# Fitting a minibinder to the sheet of a lipocalin-like protein

The target was a lipocalin-like domain-containing protein from Cytophagales, possibly a single domain of it: MFFVLAFMTISFTSCDEDDVVNYADDLPGTYENILAGDINVEGAINVITLSNKGDSEALTKDIIVEITDKTTETNAGVETVRYSTNNNDVDITRIEGVISITVTGGEYVQNVTNLYVGTKSVE

The starting design was a 94-residue minibinder: SLSISFPFDLEPGEIRSESRVRVEARDEDAILEAVREVLGDDLRELSAERDGDEVVIRVRARIPVSPDASFEEKKEIARSFSDAFIAAVVRARQ

This is the structural model for those sequences.
């Protein structure tokens, strides 16, 4: 028993858990649009699911998006983060504490303009 | 705290935007100045309503575009507008 506990402790400290990067860790939450309705974003590691909130009909269906990269740029004291995705119809940008998700295309968006923009503010 | 909401309407010849910005009341004047500066002649309505220690600023904009502009062109203009607006608000609060 004692040797197993000591060995397990050593093995636990060599775990590679710290090497896992989740580009999507700040994305989950409610994104608002007072005209087209709100959506919810649920997250797993580097994957998000966009769905209508409540009675919203902003999206025609749930959208599953993989986040493949996250790049940061600072201009004039303002931090901008771009999230690369596997879906060209979903654009995700954070400007400081404000995240915006733009969804385009008649496959995904209910309105006649085929464009949805939802925003989430955190501070 | 900061809260920003952006509805857009994409029409032939124009993009209409209605925005609401909720900030601490001490930031009201800085935000109003920043919005006027970033929007210029595109600004159509700008008002502020006090709610305790916070203020809600309502902004309406009309951004002219070519009547022949494609959906992709209007999408890019709307995205660029929202990015510029958010950046101006964030910078004004620093």
């Amino acid at each position: 028993m004692f040797f197993v506990l000591a060995f397990m402790t050593i093995s636990f400290t060599s775990c590679d858990e710290d090497d896992v990067v989740n580009y999507a860790d700040d994305l989950p939450g409610t994104y608002e649009n007072i005209l087209a309705g709100d959506i919810n974003v649920e997250g797993a590691i580097n994957v998000i699911t966009l769905s209508n909130k409540g009675d919203s009909e902003a999206l025609t269906k749930d959208i599953i998006v993989e986040i493949t990269d996250k790049t940061t740029e600072t201009n004039a004291g303002v931090e901008t983060v771009r999230y690369s995705t596997n879906n060209n119809d979903v654009d995700i940008t954070r400007i400081e504490g404000v995240i915006s998700i733009t969804v385009t295309g008649g496959e995904y968006v209910q309105n006649v303009t085929n464009l949805y923009v939802g925003t989430k503010s955190v501070e | 705290s900061l809260s920003i909401s952006f509805p857009f309407d994409l029409e032939p010849g124009e993009i209409r935007s209605e925005s609401r910005v909720r900030v601490e009341a001490r930031d009201e004047d800085a935000i109003l100045e920043a919005v006027r500066e970033v929007l210029g002649d595109d600004l159509r309505e700008l008002s502020a309503e006090r709610d305790g220690d916070e203020v809600v600023i309502r902004v309406r904009a009309r951004i002219p575009v070519s009547p022949d502009a494609s959906f992709e062109e209007k999408k890019e203009i709307a995205r660029s507008f929202s990015d510029a607006f958010i950046a101006a608000v964030v910078r004004a609060r620093q």

The site consisted of target beta strands and their adjoining loops. The binder's first strand lay along target Leu115, Val117 and Thr119 and reached the loop bearing target Ile34 and Leu35. Its second helix crossed a mixed surface, including the target's charged Arg82 and Asp91, polar Thr104, and hydrophobic Ile95 and Val98.

All structures and binding outcomes here were computed, not measured. Each variant was made from the current lead, meaning the best design up to that point, and compared with it. Residues belong to the binder unless labelled as the target's.

## The first strand and the second helix

Changing phenylalanine 6 to glutamine was strongly disfavored by the calculation. Phe6, in the first strand, had only grazed target Asn33, Val117 and Thr119, yet the variant could not be placed reliably on the target. Those light contacts did not explain so large a drop.

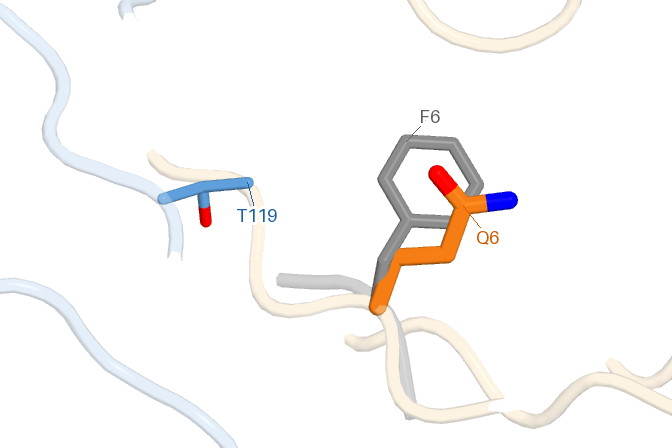
Phenylalanine 6 to glutamine near target Thr119, with the old side chain in gray, the new one in orange and the target in blue. Here and below, any dashes link polar atoms that lie close in one sampled model; the text goes by what most predictions agree on, which may be fewer bonds.

A variant combining serine 5 to tyrosine, aspartate 83 to phenylalanine and glutamine 94 to asparagine scored far below the starting design. Ser5 in the strand and Gln94 at the chain's end had made only marginal contact, while Asp83 in the helix had rested against target Ile95. No dependable complex emerged, and no single substitution could be blamed.

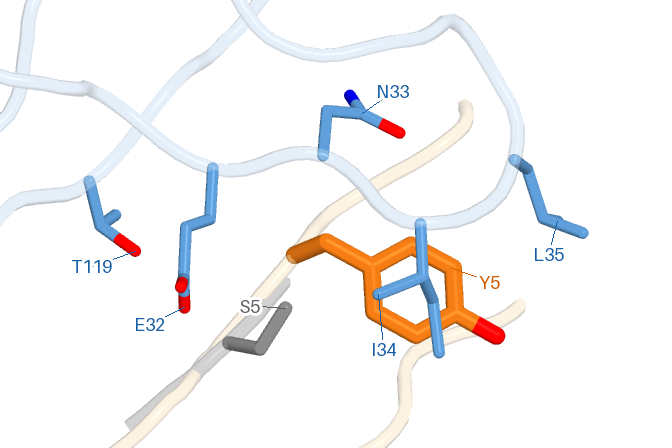
Serine 5 to tyrosine beside target Glu32, Asn33, Ile34, Leu35 and Thr119.

With valine 90 to histidine, computed binding went down sharply. Val90, late in the second helix, had leaned on target Glu96 in a loop. The variant's placement was uncertain, so it was only an inference that a larger, more polar ring fitted this spot less well than compact valine.

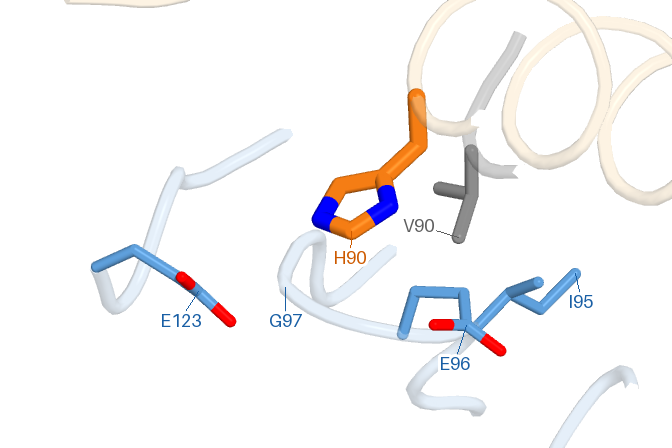
Valine 90 to histidine with target Ile95, Glu96, Gly97 and Glu123.

Aspartate 83 to phenylalanine, taken alone, underperformed in silico. The ring kept the contact with target Ile95 and added target Thr80 and Thr93. Elsewhere, Phe6 gained packing and Arg79 a salt bridge, but Pro7 left target Ile34 and Phe71 left target Leu115. The extra bulk may have shifted how the binder sat, so that more local contact did not make a better interface.

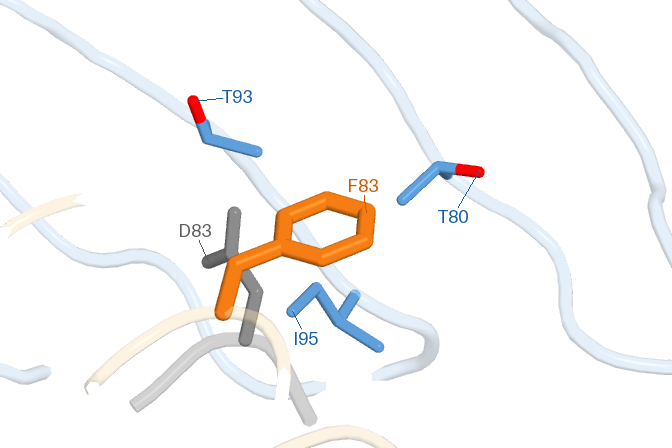
Aspartate 83 to phenylalanine with target Thr80, Thr93 and Ile95.

Together, arginine 79 to histidine, valine 90 to proline and arginine 93 to asparagine had a large negative predicted effect. These helix substitutions removed a positive charge near target Arg82, but also the side chain that formed a salt bridge with target Glu123. Proline, which lacks a backbone amide hydrogen, may also have disrupted the helix. There was no reliable bound model against which to check these ideas.

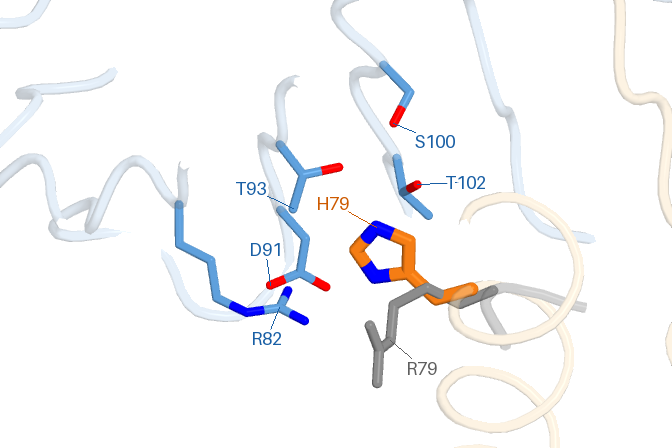
Arginine 79 to histidine among target Arg82, Asp91, Thr93, Ser100 and Thr102.

The combination of serine 5 to proline, valine 59 to leucine and phenylalanine 71 to glutamate was heavily disfavored by the calculation. Val59, in the fourth strand, had no lasting target contact, whereas Phe71 in the helix had covered target Thr104, Asn114 and Leu115. Proline could have distorted the first strand, and glutamate would bring charge to a partly hydrophobic patch, but the modelled arrangement was too uncertain to tell.

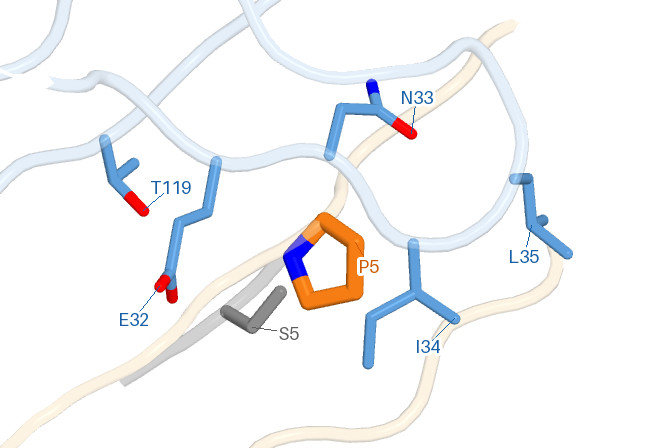
Serine 5 to proline beside target Glu32, Asn33, Ile34, Leu35 and Thr119.

## The strand pairing and its surroundings

A variant carrying proline 7 to threonine, phenylalanine 8 to isoleucine and aspartate 9 to glutamate outperformed the starting design in silico. It became the current lead, and all three substitutions were carried forward.

Pro7 had packed against target Ile34 and Leu35, while Thr7 only brushed the latter. Position 8 moved from target Val117 to target Leu115, where it made a hydrogen bond between backbones, and Leu10 made another with target Thr113. Glu9 hardly engaged, and Phe71 lost its packing. Replacing proline and adding two beta-branched residues, which suit extended chains, plausibly improved strand pairing, though the credit belonged to the set.

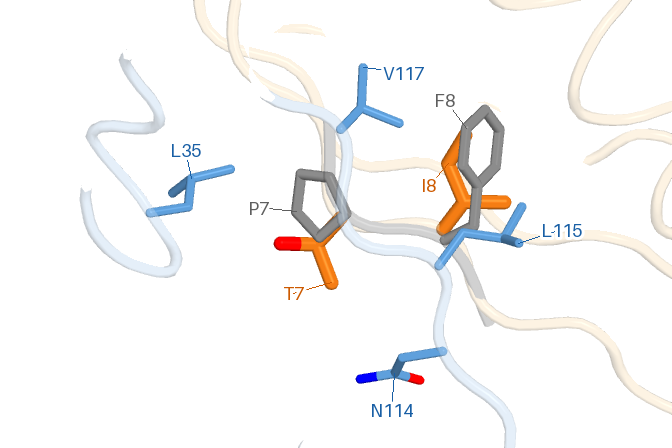
Phenylalanine 8 to isoleucine and proline 7 to threonine near target Leu35, Asn114, Leu115 and Val117, with the old binder laid onto the new pose.

Serine 3 to threonine left computed binding essentially unchanged and was not kept. Both residues hydrogen-bonded to target Glu32 from the start of the first strand. Threonine added some packing there, but the shared hydroxyl was probably the useful feature.

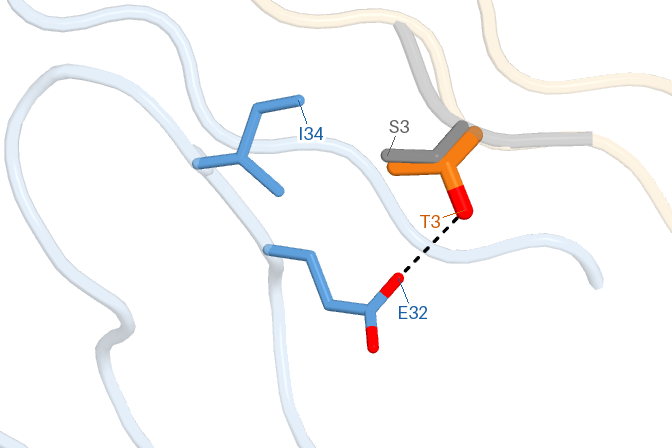
Serine 3 to threonine next to target Glu32 and Ile34.

Substituting phenylalanine 6 to leucine, arginine 20 to histidine and arginine 79 to tyrosine gave a variant that scored below the current lead. Leu6 added a backbone hydrogen bond with target Val117, and His20 in the second strand stayed against target Ile34 and Leu35. Tyr79 removed the like-charge pairing with target Arg82 and hydrogen-bonded to target Thr104. Further along the helix, however, Asp83 lost target Ile95 and approached the negative target Asp91, while Ile86 lost target Val98. Those costs may have outweighed the local gains.

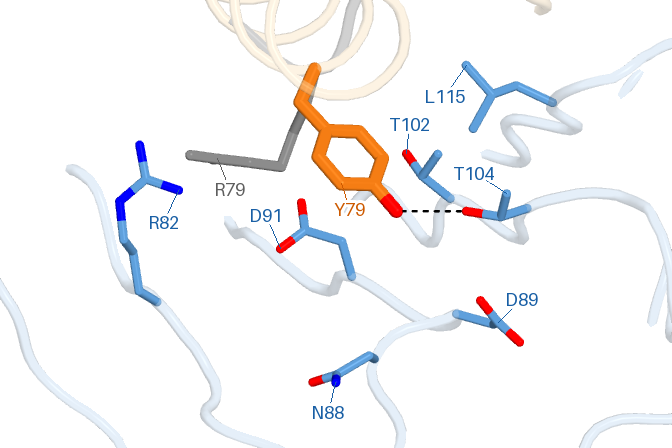
Arginine 79 to tyrosine among target Arg82, Asp91, Thr102, Thr104 and Leu115.

The predicted effect of glutamate 9 to valine, isoleucine 77 to leucine and aspartate 83 to alanine was negative. Position 9 remained peripheral, and position 77 had no steady target contact either way. In the current lead, Asp83 formed a salt bridge with target Arg82 and lay against target Ile95. Alanine gave up the first and most of the second, making it the likeliest cause, although it was not tested alone.

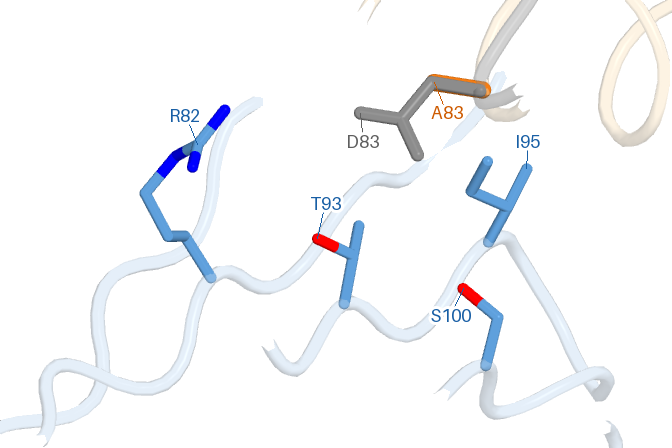
Aspartate 83 to alanine with target Arg82, Thr93, Ile95 and Ser100.

Phenylalanine 6 to tryptophan brought computed binding down. Trp6 retained the backbone hydrogen bond to target Asn33 and the packing against target Val117, so the larger ring found no new partner. At the helix end, Val90 lost touch with target Val98, perhaps because the binder shifted to make room.

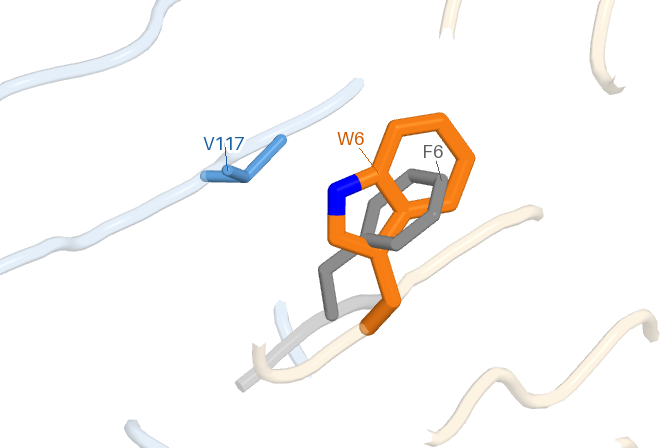
Phenylalanine 6 to tryptophan beside target Val117.

Phenylalanine 6 to glutamine, now made alongside Thr7, Ile8 and Glu9, scored far above the current lead and was carried forward. Gln6 kept the contacts with target Asn33 and Val117 and added a backbone hydrogen bond with the latter. Thr7 settled against target Leu35 and Thr113, and Ile8 paired with the backbone of target Asn114, although Leu10 lost its pairing with target Thr113.

The same substitution had been strongly disfavored in the starting design, so its value depended on positions 7 to 9. A slimmer, polar side chain may have helped the remodelled strand settle. The new bond to target Val117 was no guarantee by itself, since the variant containing Leu6 had it too.

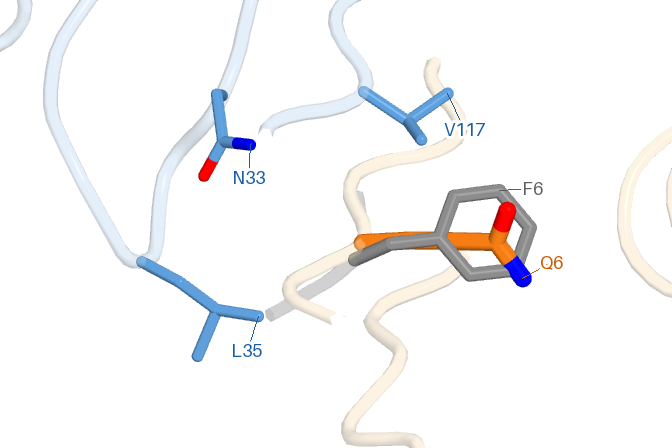
Phenylalanine 6 to glutamine with target Asn33, Leu35 and Val117.

## The flanking loops and the strand between them

A variant with threonine 7 to arginine, serine 19 to phenylalanine and phenylalanine 71 to asparagine greatly underperformed the new lead in silico. Arg7 failed to reproduce threonine's packing against target Leu35 and Thr113, and Asn71 lost the contact Phe71 had regained with target Thr104. Position 19, in the second strand, still only skimmed target Leu35. Both Ile8 and Leu10 lost their hydrogen bonds to target Asn114, suggesting that this end of the strand had loosened.

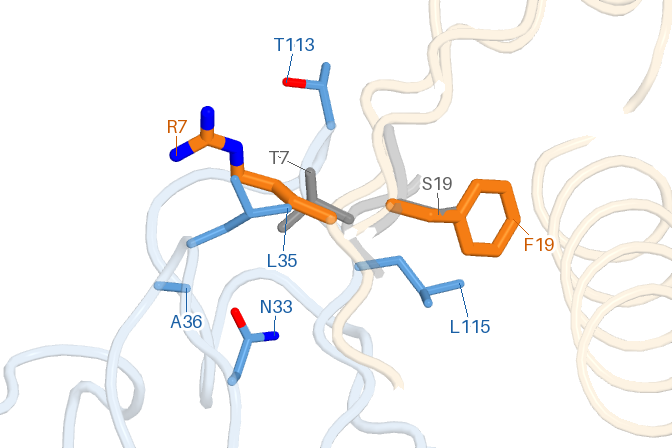
Threonine 7 to arginine and serine 19 to phenylalanine near target Asn33, Leu35, Ala36, Thr113 and Leu115.

Leucine 10 to tryptophan was disfavored by the calculation. At the end of the first strand, Trp10 held target Asn114 much as leucine had. However, Thr7 came off target Leu35, and Lys75 in the helix lost its hydrogen bond to target Thr104 and switched its salt bridge from target Asp91 to target Asp89. The bulky indole may have disturbed this polar network.

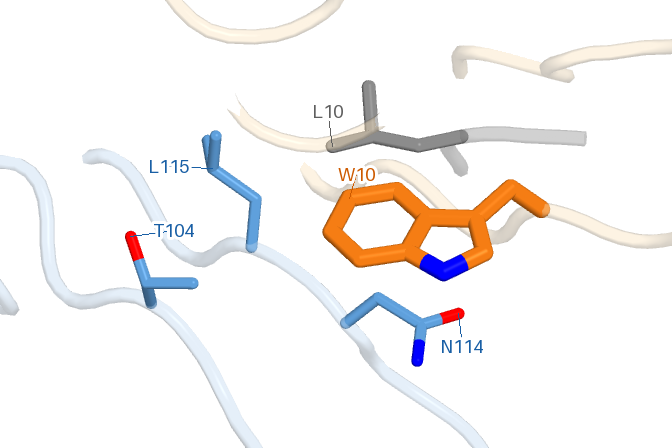
Leucine 10 to tryptophan with target Thr104, Asn114 and Leu115.

Arginine 22 to phenylalanine sent computed binding down steeply. From the second strand, Arg22 had formed a salt bridge with target Glu32, whereas the uncharged ring rested on target Ile34. Contacts from Leu10 to target Asn114, Phe71 to target Thr104 and Lys75 to target Asp91 were also lost. As a single substitution, this suggested that the charge pair helped position the whole binder in a way that hydrophobic contact could not.

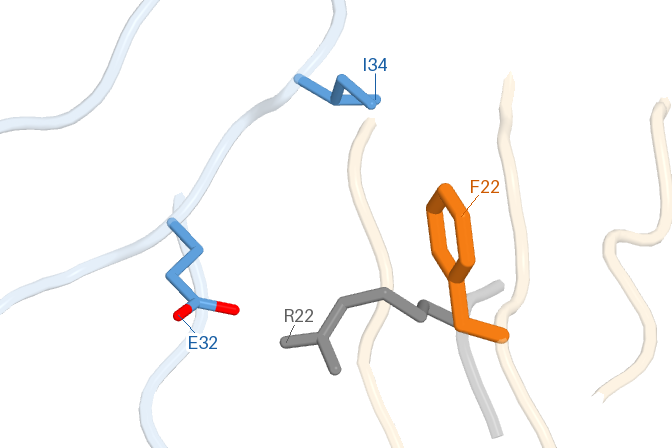
Arginine 22 to phenylalanine beside target Glu32 and Ile34.

For arginine 91 to serine, the predicted effect was negative. Near the helix end, Arg91 had only glanced off target Ala76 and Val78, and serine retained a faint contact with the latter. That small difference did not account for the result. An indirect effect was possible, since Lys75 again traded target Asp91 for target Asp89, and Arg79 lost its hydrogen bonds to target Thr93 and Thr102.

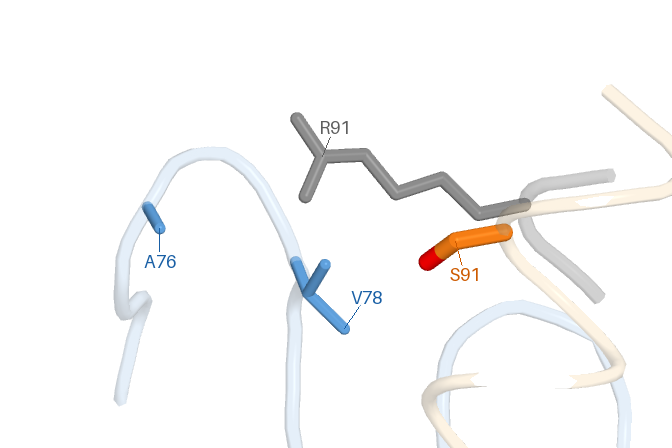
Arginine 91 to serine near target Ala76 and Val78.

Serine 3 to phenylalanine, isoleucine 8 to arginine and glutamate 54 to arginine together scored far below the current lead. Phe3 lay against target Glu32 but had no hydroxyl to bond with it. Arg8 stayed paired with target Leu115, yet both it and Leu10 lost their hold on target Asn114. Position 54, in the fourth strand, remained out of steady contact. Weaker anchoring at both ends of the first strand was a reasonable reading.

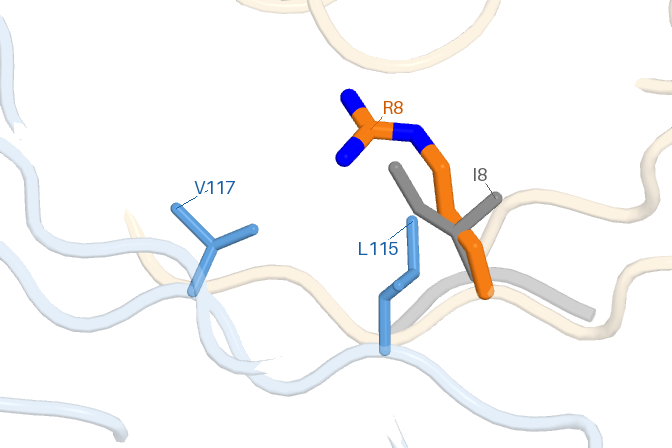
Isoleucine 8 to arginine with target Leu115 and Val117.

Changing isoleucine 8 to phenylalanine, the original residue, scored about level with the current lead, so Ile8 stayed. Phe8 kept the backbone bond with target Leu115, lacked the one with target Asn114, and added packing against target Val117. Either hydrophobic residue served in this setting, which hinted that the earlier gain at positions 7 to 9 had not required isoleucine itself.

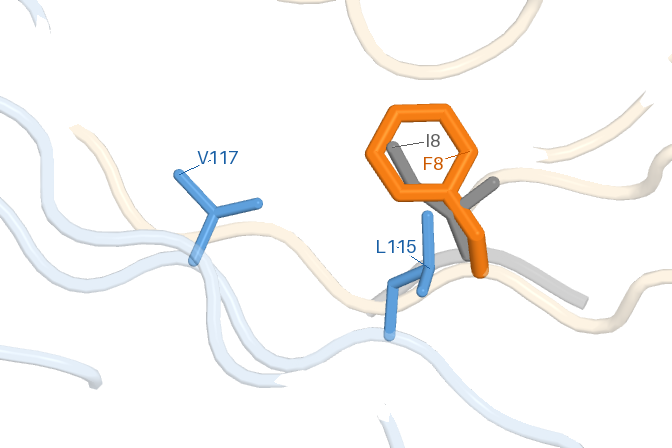
Isoleucine 8 to phenylalanine with target Leu115 and Val117.

With leucine 10 to isoleucine, arginine 22 to asparagine and alanine 78 to leucine, computed binding went down by a wide margin. Ile10 still touched target Asn114 but lost the backbone hydrogen bond, and neutral Asn22 could not form a salt bridge with target Glu32. Leu78 reached target Leu115, while its helix neighbors Phe71, Lys75 and Arg79 each lost an existing contact. The result agreed with the earlier loss of Arg22, although the other substitutions may have contributed.

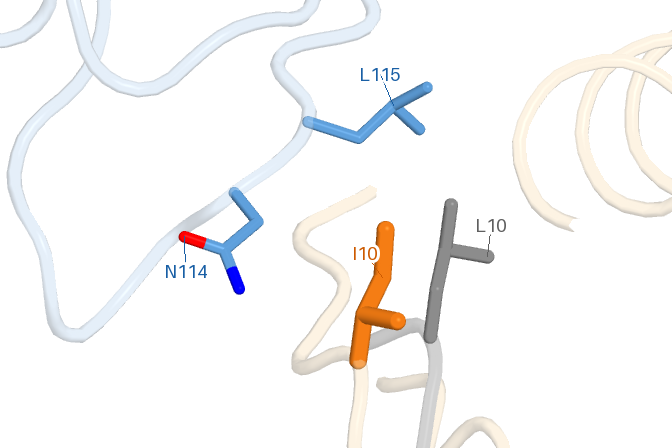
Leucine 10 to isoleucine beside target Asn114 and Leu115.

## The whole interface

The best design overall carried phenylalanine 6 to glutamine, proline 7 to threonine, phenylalanine 8 to isoleucine and aspartate 9 to glutamate. Its predicted binding was far above that of the starting design, and its interface was modelled with confidence.

Its sequence was: SLSISQTIELEPGEIRSESRVRVEARDEDAILEAVREVLGDDLRELSAERDGDEVVIRVRARIPVSPDASFEEKKEIARSFSDAFIAAVVRARQ

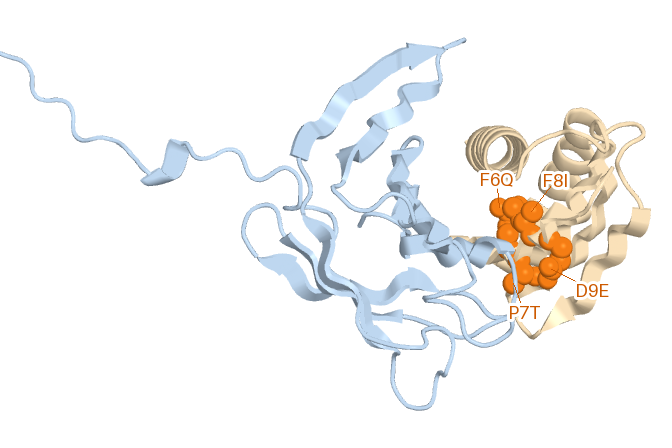
The whole final complex, with the target in pale blue, the binder in pale orange and the side chains that differ from the start as orange spheres.

Above all, the predictions favored a first strand whose backbone could hydrogen-bond along the target from Asn114 to Ser121. That strand did best with a small hydroxyl residue at position 3 for target Glu32, threonine at 7, a hydrophobic isoleucine or phenylalanine at 8 against target Leu115, and leucine at 10. Glutamine at 6 was favored only once positions 7 to 9 had changed. On the second strand, the predictions favored keeping Arg22 opposite target Glu32.

Along the helix, the favored pattern matched the target's mixed surface. Phe71 rested on target Thr104, Lys75 paired with target Asp91, Arg79 bonded to target Thr93 and Thr102, and Asp83 paired with target Arg82. Aliphatic Ile86 and Val90 covered the region around target Ile95 and Val98, and Arg91 was preferred over serine. The roles of Lys75 and Ile86 rested on modelled contacts alone, and positions 71 and 79 were changed only in combinations.

The predictions argued against tryptophan at 6 or 10, phenylalanine at 22 or 83, and histidine at 90. Less directly, since they appeared only with other substitutions, prolines in the contacting strand or helix and arginine at 7 or 8 also looked worth avoiding. Extra bulk was repeatedly disfavored when it came at the expense of backbone pairing or matched charges.